# Side-chain edits at the interface between a minibinder and a Bro-N domain-containing protein

The starting design is an 84-residue helical minibinder that lays its second and third helices against a Bro-N domain-containing protein from Bacteria candidate phyla.

Target sequence, possibly one domain of the protein: MSDELAKIAIFQQKEIRKQLYGGEWWFVINDVVAALTDSNDPAQYLKRLRSRDDELADLFDKPVEKGAVQIVPPLALSFDTPGGKQKLLSWNTEGIFRLIQSIPSKKAEPFKRWLAKVGYKRKMEEIA

Starting design: SLEEFMKELEDFFLRKLDEVASKFDSEEAKEALEEVREQIKAFFKVMFIIFSQMPEEEYEGQLEQLVDFVERQIEQYEEFAEAQ

Backbone model:
Amino acid sequence: MSDELAKIAIFQQKEIRKQLYGGEWWFVINDVVAALTDSNDPAQYLKRLRSRDDELADLFDKPVEKGAVQIVPPLALSFDTPGGKQKLLSWNTEGIFRLIQSIPSKKAEPFKRWLAKVGYKRKMEEIA
Amino acid sequence: SLEEFMKELEDFFLRKLDEVASKFDSEEAKEALEEVREQIKAFFKVMFIIFSQMPEEEYEGQLEQLVDFVERQIEQYEEFAEAQ
């Protein structure tokens, strides 16, 4: 059996809800967290991420521009569920990429430390 | 195919990251850029899961937005490198 078929079968056990909004795809945040982590409570996992990652937490409240990239806050979008329509917190592609940068914490920490060491983040904070 | 497209786009993104990485010599920068490589790979796993759950006619028109996203991320990394 090819390695690619095994990878597809593993990923097909994970469902990530999505919808078009404003001409782009928006993805349910908790489904992404469930797909990427061993957590059996993605909402609580996300709450912990926000408590320890101040930049991520700020992104939930207001738009942030970083050079050529603008990251807009998540939106609660309506989805059909077995219990009826529910609003589920969703993010576009830029938001999902930023979320991923926070999740693999043992792998994400060296990049954040490198940025802090070269002084770029501190300098931007001083200007703001 | 979707799989081929995703692999080619991932490889393009990683190649551009390596070009940015060549501007830095420190061990700490190399470690940080390896983390970014892993984050890019994780991102494409998520995108492949999402798009593979859709019929081709639903995702095909949206693949251009994924390319635009990759180009914006590369531009951000290039701007960071030029500021050093």

Structures and outcomes alike are computed, not measured, so every statement about binding is a prediction from a modelled interface.

On binder helix 2, F43 rests against target T93, F97 and I100, V46 meets target V32 and L36, and I50 reaches target I16, K18 and F27. On helix 3, F69 also lies against target T93 and F97, while R72 forms a salt bridge with target E94. Each step edits the best design so far, called the template. Residues belong to the binder unless marked as the target's.

## A29G/F69I

A29, in helix 2, has no stable contact with the target, while F69 covers target T93, E94 and F97. The variant is predicted to bind much more tightly and becomes the template. G29 makes no stable contact either, and I69 keeps the same neighbours, but the binder shifts. K45 now hydrogen-bonds to the backbone of target A35, and Q62 to target T93. A smaller, branched side chain may let the helices settle better, although the glycine could also contribute.

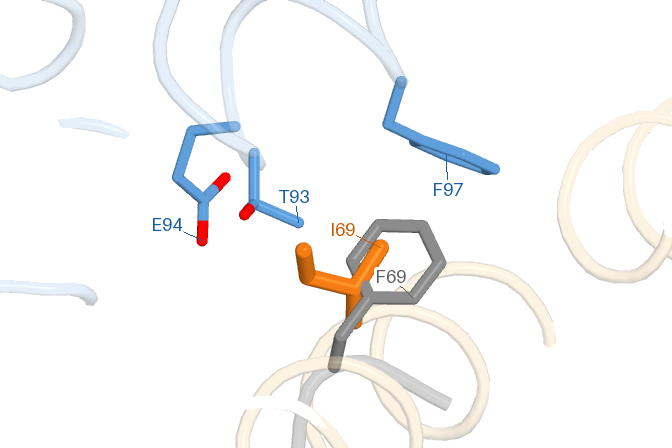
F69I beside target T93, E94 and F97, with the old side chain gray, the new one orange and target residues blue. In every panel, a dashed line is a polar contact in that particular model; the text goes by what most predictions agree on, which may be fewer bonds.

## M47E/E79Y

M47 in helix 2 touches target T93, and E79 in helix 3 touches target W114. The calculation disfavors the pair, and the template stands. Y79 hydrogen-bonds to target R122, but E47 only grazes target T93, and Q53 loses its hydrogen bond to target K18. Placing a charge beside the nonpolar centre of the interface may cost more than the tyrosine recovers.

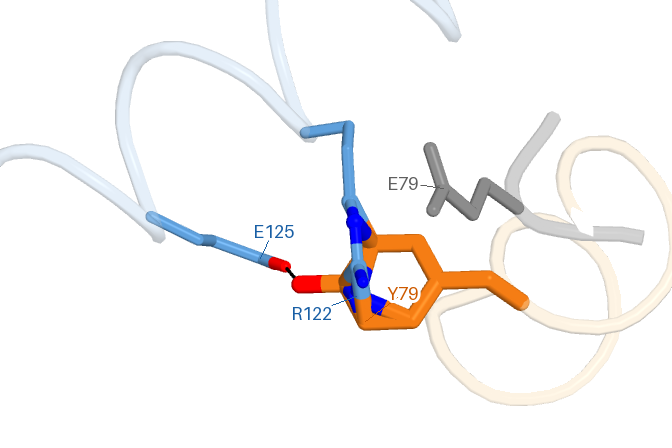
E79Y with target R122 and E125.

## Q65E/I69M

In helix 3, Q65 hydrogen-bonds to target T93, and I69 sits against target T93, E94 and F97. These edits are predicted to be strongly deleterious and are dropped. E65 has no lasting contact, and M69 keeps only target E94 and F97. Both positions thus let go of target T93, which plausibly accounts for the decline.

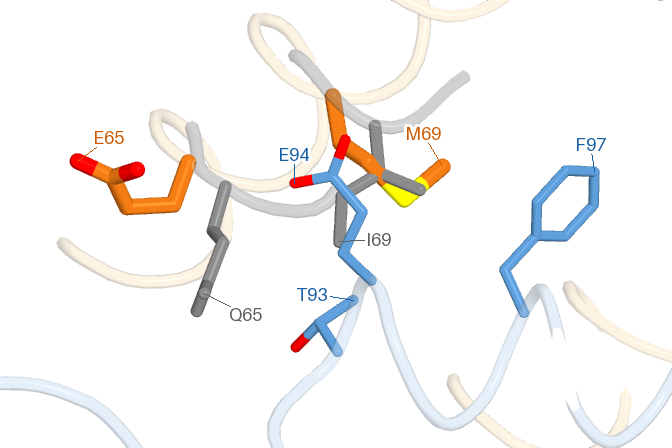
I69M and Q65E with target T93, E94 and F97.

## R72K/F80Y

R72 pairs with target E94, while F80, late in helix 3, lies against target P110, F111 and W114. Predicted binding is much weaker, so neither edit is kept. K72 touches target A68 instead of forming the salt bridge, and Y80 merely brushes target L115. Lysine may lack the reach of arginine, and the added hydroxyl may suit the nonpolar patch poorly.

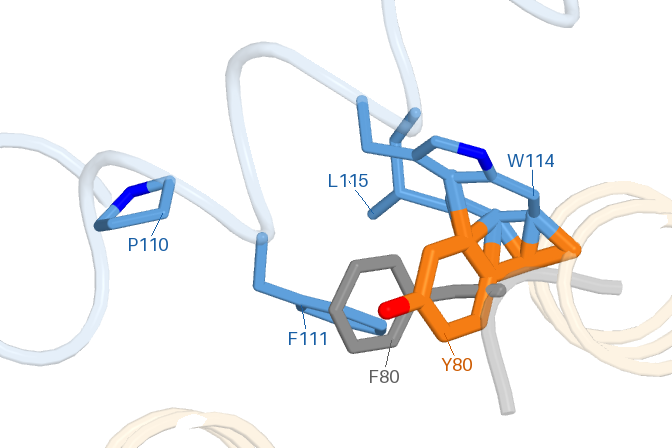
F80Y with target P110, F111, W114 and L115.

## I50L/E58D

I50 in helix 2 contacts target I16 and F27, and E58 in helix 3 lies along target W25. The combination is computed to be highly unfavorable and is set aside. Both new residues keep those partners, and D58 adds a backbone hydrogen bond to target W25. However, the binder shifts, parting Q39, K45 and V46 from target Q101, A35 and V32, respectively. Small changes of shape seem to disturb the seating of helix 2.

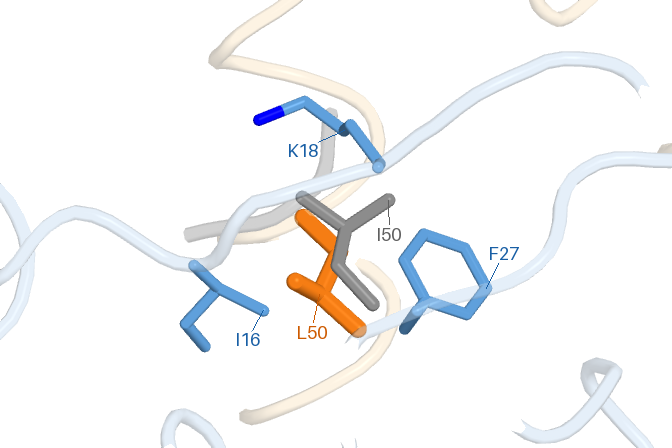
I50L with target I16, K18 and F27.

## Q39N/R72K

Q39 in helix 2 reaches target I100 and Q101, and R72 bridges to target E94. This variant is strongly disfavored by the calculation and is not retained. N39 keeps only target Q101, and K72 scarcely reaches target E94. Both replacements are probably too short. The salt bridge disappears in both variants carrying R72K, though that edit is not tested alone.

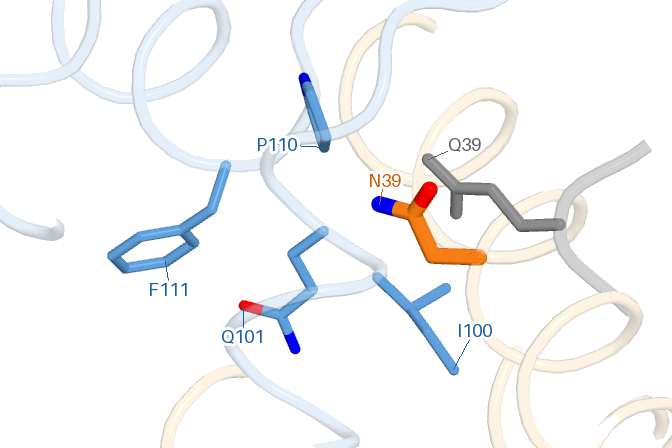
Q39N with target I100, Q101, P110 and F111.

## M54T/F80V

M54, in the loop between helices 2 and 3, touches target K18 and W25, while F80 covers target P110, F111 and W114. The variant is predicted to bind more weakly, leaving the template unchanged. T54 hydrogen-bonds to target K18 but leaves target W25, and V80 has no stable contact. The lost nonpolar surface likely outweighs the new hydrogen bond.

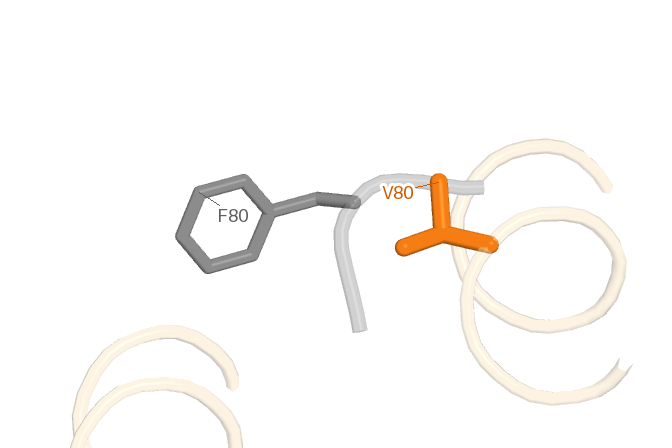
F80V, with no target residue near enough to be drawn.

## A32R/I69V

A32 in helix 2 sits against target F111, and I69 against target T93, E94 and F97. The prediction is strongly unfavorable, and the edits are discarded. V69 retains its neighbours, but both R32 and the nearby V36 lose target F111. A long, charged side chain probably fits badly where alanine allows a close approach, and valine may also fill its site less fully.

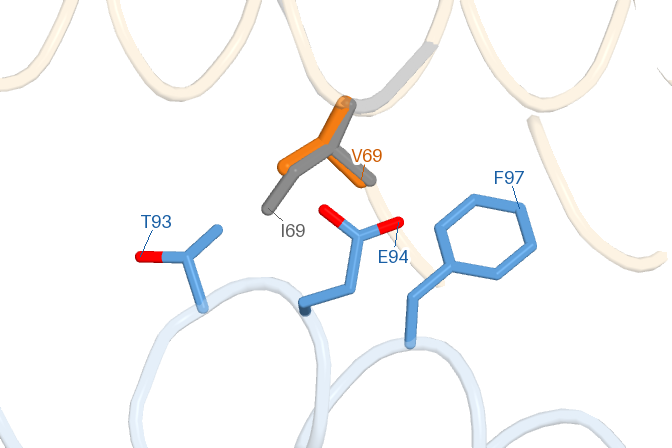
I69V with target T93, E94 and F97.

## E58S/Q73I

Along helix 3, E58 rests on target W25, while Q73 touches target F97 and hydrogen-bonds to target Q101. Much weaker binding is predicted, and the template is kept. S58 hardly meets target W25. I73 still touches target F97, but its side chain cannot hydrogen-bond, and Q62 and Q65 also lose their bonds to target T93. The loss of these polar anchors is a likely cause.

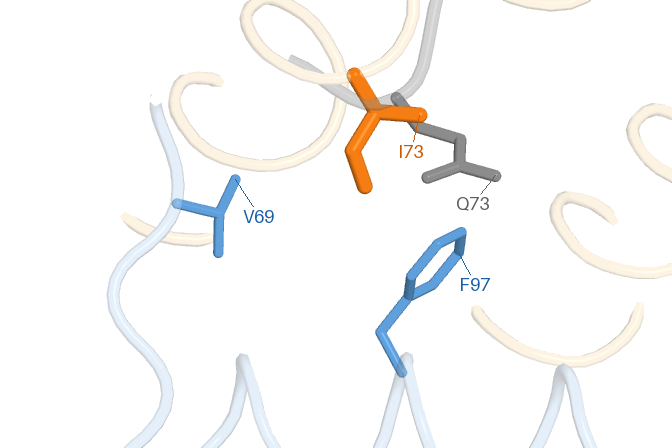
Q73I with target V69 and F97.

## V46Y/I69H

V46 in helix 2 nestles against target V32 and L36, and I69 against target T93, E94 and F97. The calculation strongly disfavors this pair, which is dropped. The binder adopts a different pose, with Y46 touching only target L36, and H69 touching target F97 and hydrogen-bonding to target Q101. Rings with polar groups may be hard to accommodate where compact aliphatic side chains fit.

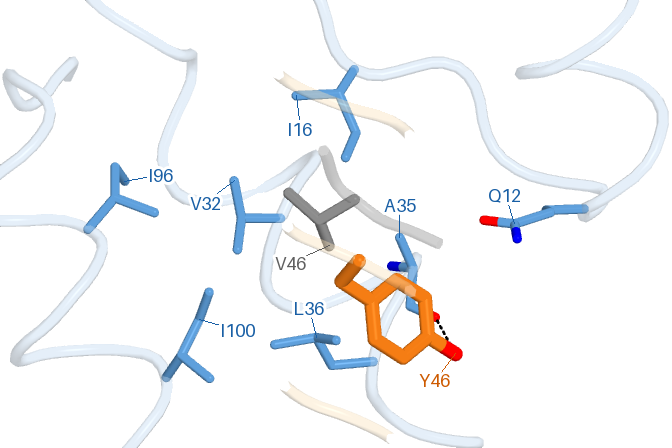
V46Y among target residues including V32, A35, L36 and I100.

## E58R/E75D

In helix 3, E58 contacts target W25, whereas E75 has no stable partner. The edits are predicted to be highly deleterious and are not carried forward. R58 still meets target W25, and D75 remains free, so local contacts do not explain the result. Farther away, a shift separates E79 from target W114, and F80 from target P110 and F111.

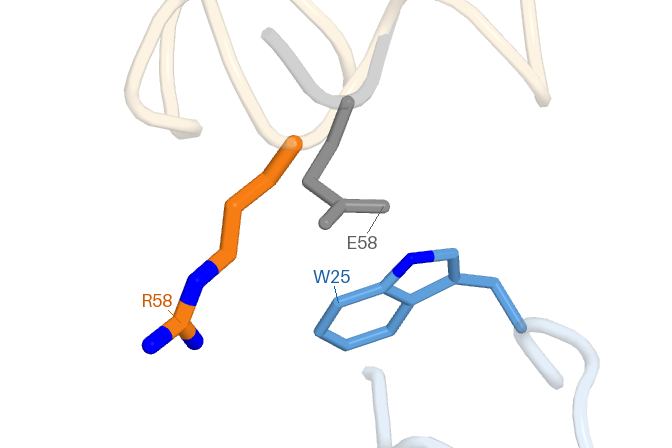
E58R with target W25.

## E35V/Q62E

E35 in helix 2 touches target A108 and forms a salt bridge with target K112. Q62 in helix 3 lies on target W25 and hydrogen-bonds to target T93. The pair is predicted to be beneficial and gives the new template. V35 trades the old contacts for target F111, while E62 keeps both partners. As the binder shifts, E38 gains a hydrogen bond to target S105, and E58 a backbone hydrogen bond to target W25. Covering an aromatic ring may be worth more than the salt bridge, but the effects of the two edits cannot be separated.

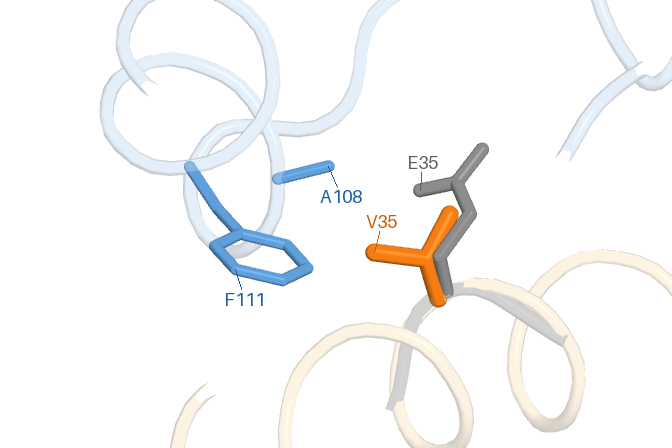
E35V with target A108 and F111.

## E31N/Q76F

Neither E31 in helix 2 nor Q76 in helix 3 has a stable target contact in this template. The edits are predicted to be roughly neutral and are not adopted. N31 stays free, F76 reaches target M124 and I127, and K45 comes close to the like-charged target K14. The new packing may be too peripheral to matter, or may be offset by that repulsion.

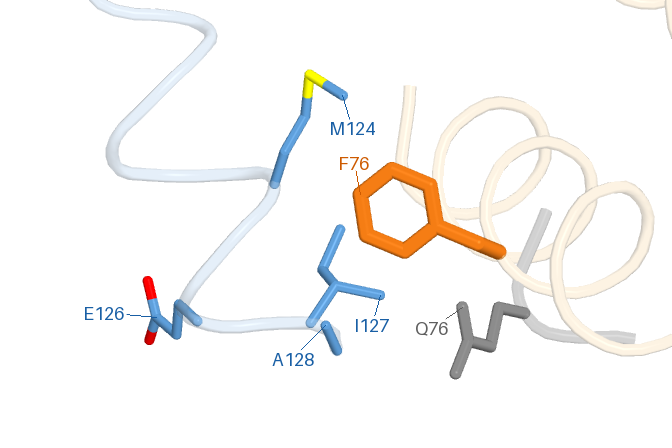
Q76F with target M124, E126, I127 and A128.

## E28I/E62K

E28 in helix 2 touches target W114, and E62 engages target W25 and T93. The variant is computed to be highly unfavorable, so the template stays. I28 loses its contact. K62 gains a salt bridge with target E94 but gives up target W25 and the hydrogen bond to target T93, and the hydrogen bonds of E38 and E58 also vanish. The new charge pair may draw the binder out of a better position.

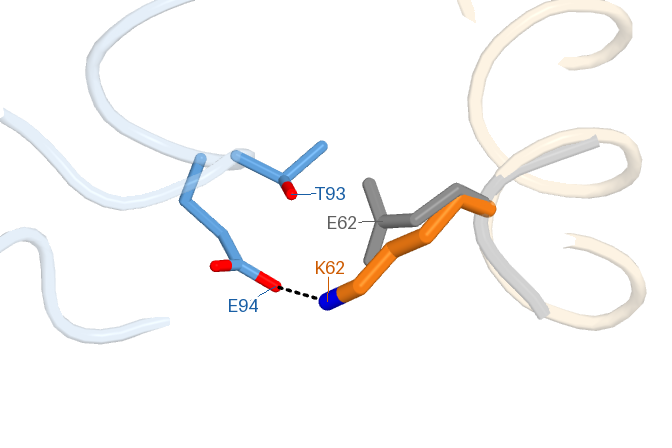
E62K with target T93 and E94.

## E62W/R72F

In helix 3, E62 contacts target W25 and T93, while R72 touches target V69 and pairs with target E94. The calculation strongly disfavors these edits, and they are dropped. The binder cannot be placed reliably, so its new contacts are unknown. Replacing two polar anchors with bulky rings plausibly disrupts the fit.

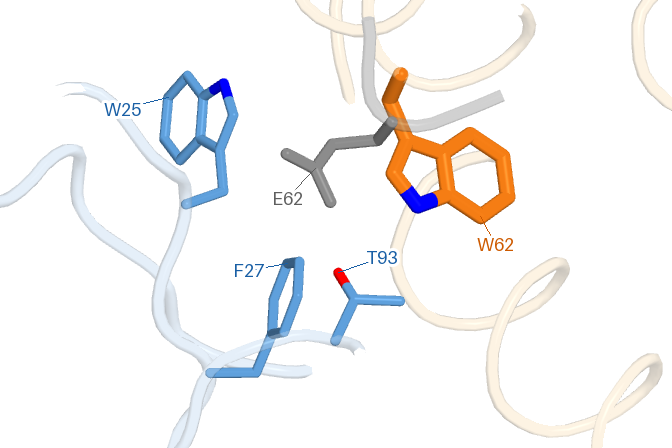
E62W overlaid on the template's pose, with target W25, F27 and T93.

## F43W/I49K

In helix 2, F43 lies against target T93, F97 and I100, and I49 against target I16. The variant is predicted to bind much more weakly and is not kept. W43 loses target T93, although K49 still touches target I16. E38, K45 and V46 lose their links to target S105, A35 and V32, respectively. The larger ring may wedge the helix away, and lysine may be a poor match for a nonpolar neighbour.

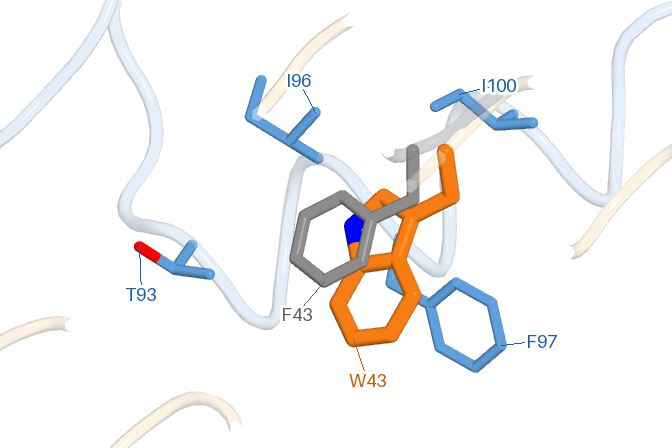
F43W with target T93, I96, F97 and I100.

## A29G/E35V/Q62E/F69I

The best design combines A29G/F69I with E35V/Q62E. It is predicted to bind much more tightly than the starting design, and its interface is modelled with confidence.

Final design: SLEEFMKELEDFFLRKLDEVASKFDSEEGKEALEVVREQIKAFFKVMFIIFSQMPEEEYEGELEQLVDIVERQIEQYEEFAEAQ

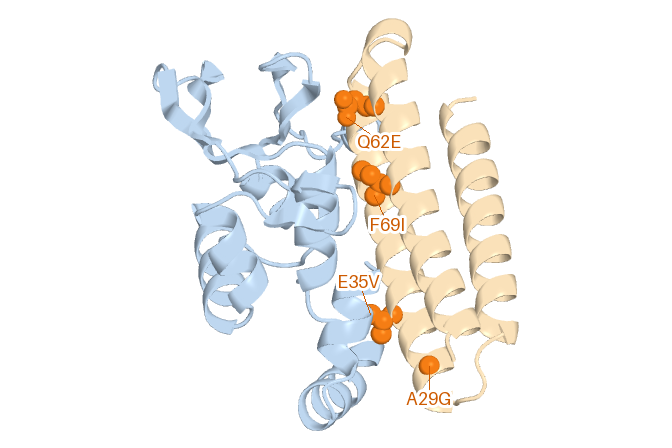
The final complex, with the target pale blue, the binder pale orange and side chains that differ from the start as orange spheres.

Because every step changes two residues, preferences at single positions remain inferences. The predictions favor a closely fitted nonpolar centre: phenylalanine at 43 and isoleucine at 69 over target T93 and F97, valine at 46 against target V32 and L36, and isoleucines at 49 and 50 by target I16. On the flanks they favor small nonpolar residues at 32 and 35 against target F111, and methionines at 47 and 54 against target T93 and W25, respectively.

The favored polar residues have enough length to reach their partners: arginine at 72 for target E94, glutamates at 58 and 62 along target W25, and glutamines at 39 and 73 near target Q101 and F97. The predictions disfavor variants that shorten these side chains, put larger rings at 43 or 46, or introduce charge at 32, 47 or 49. They do not favor a new contact when it comes at the cost of unseating the two helices.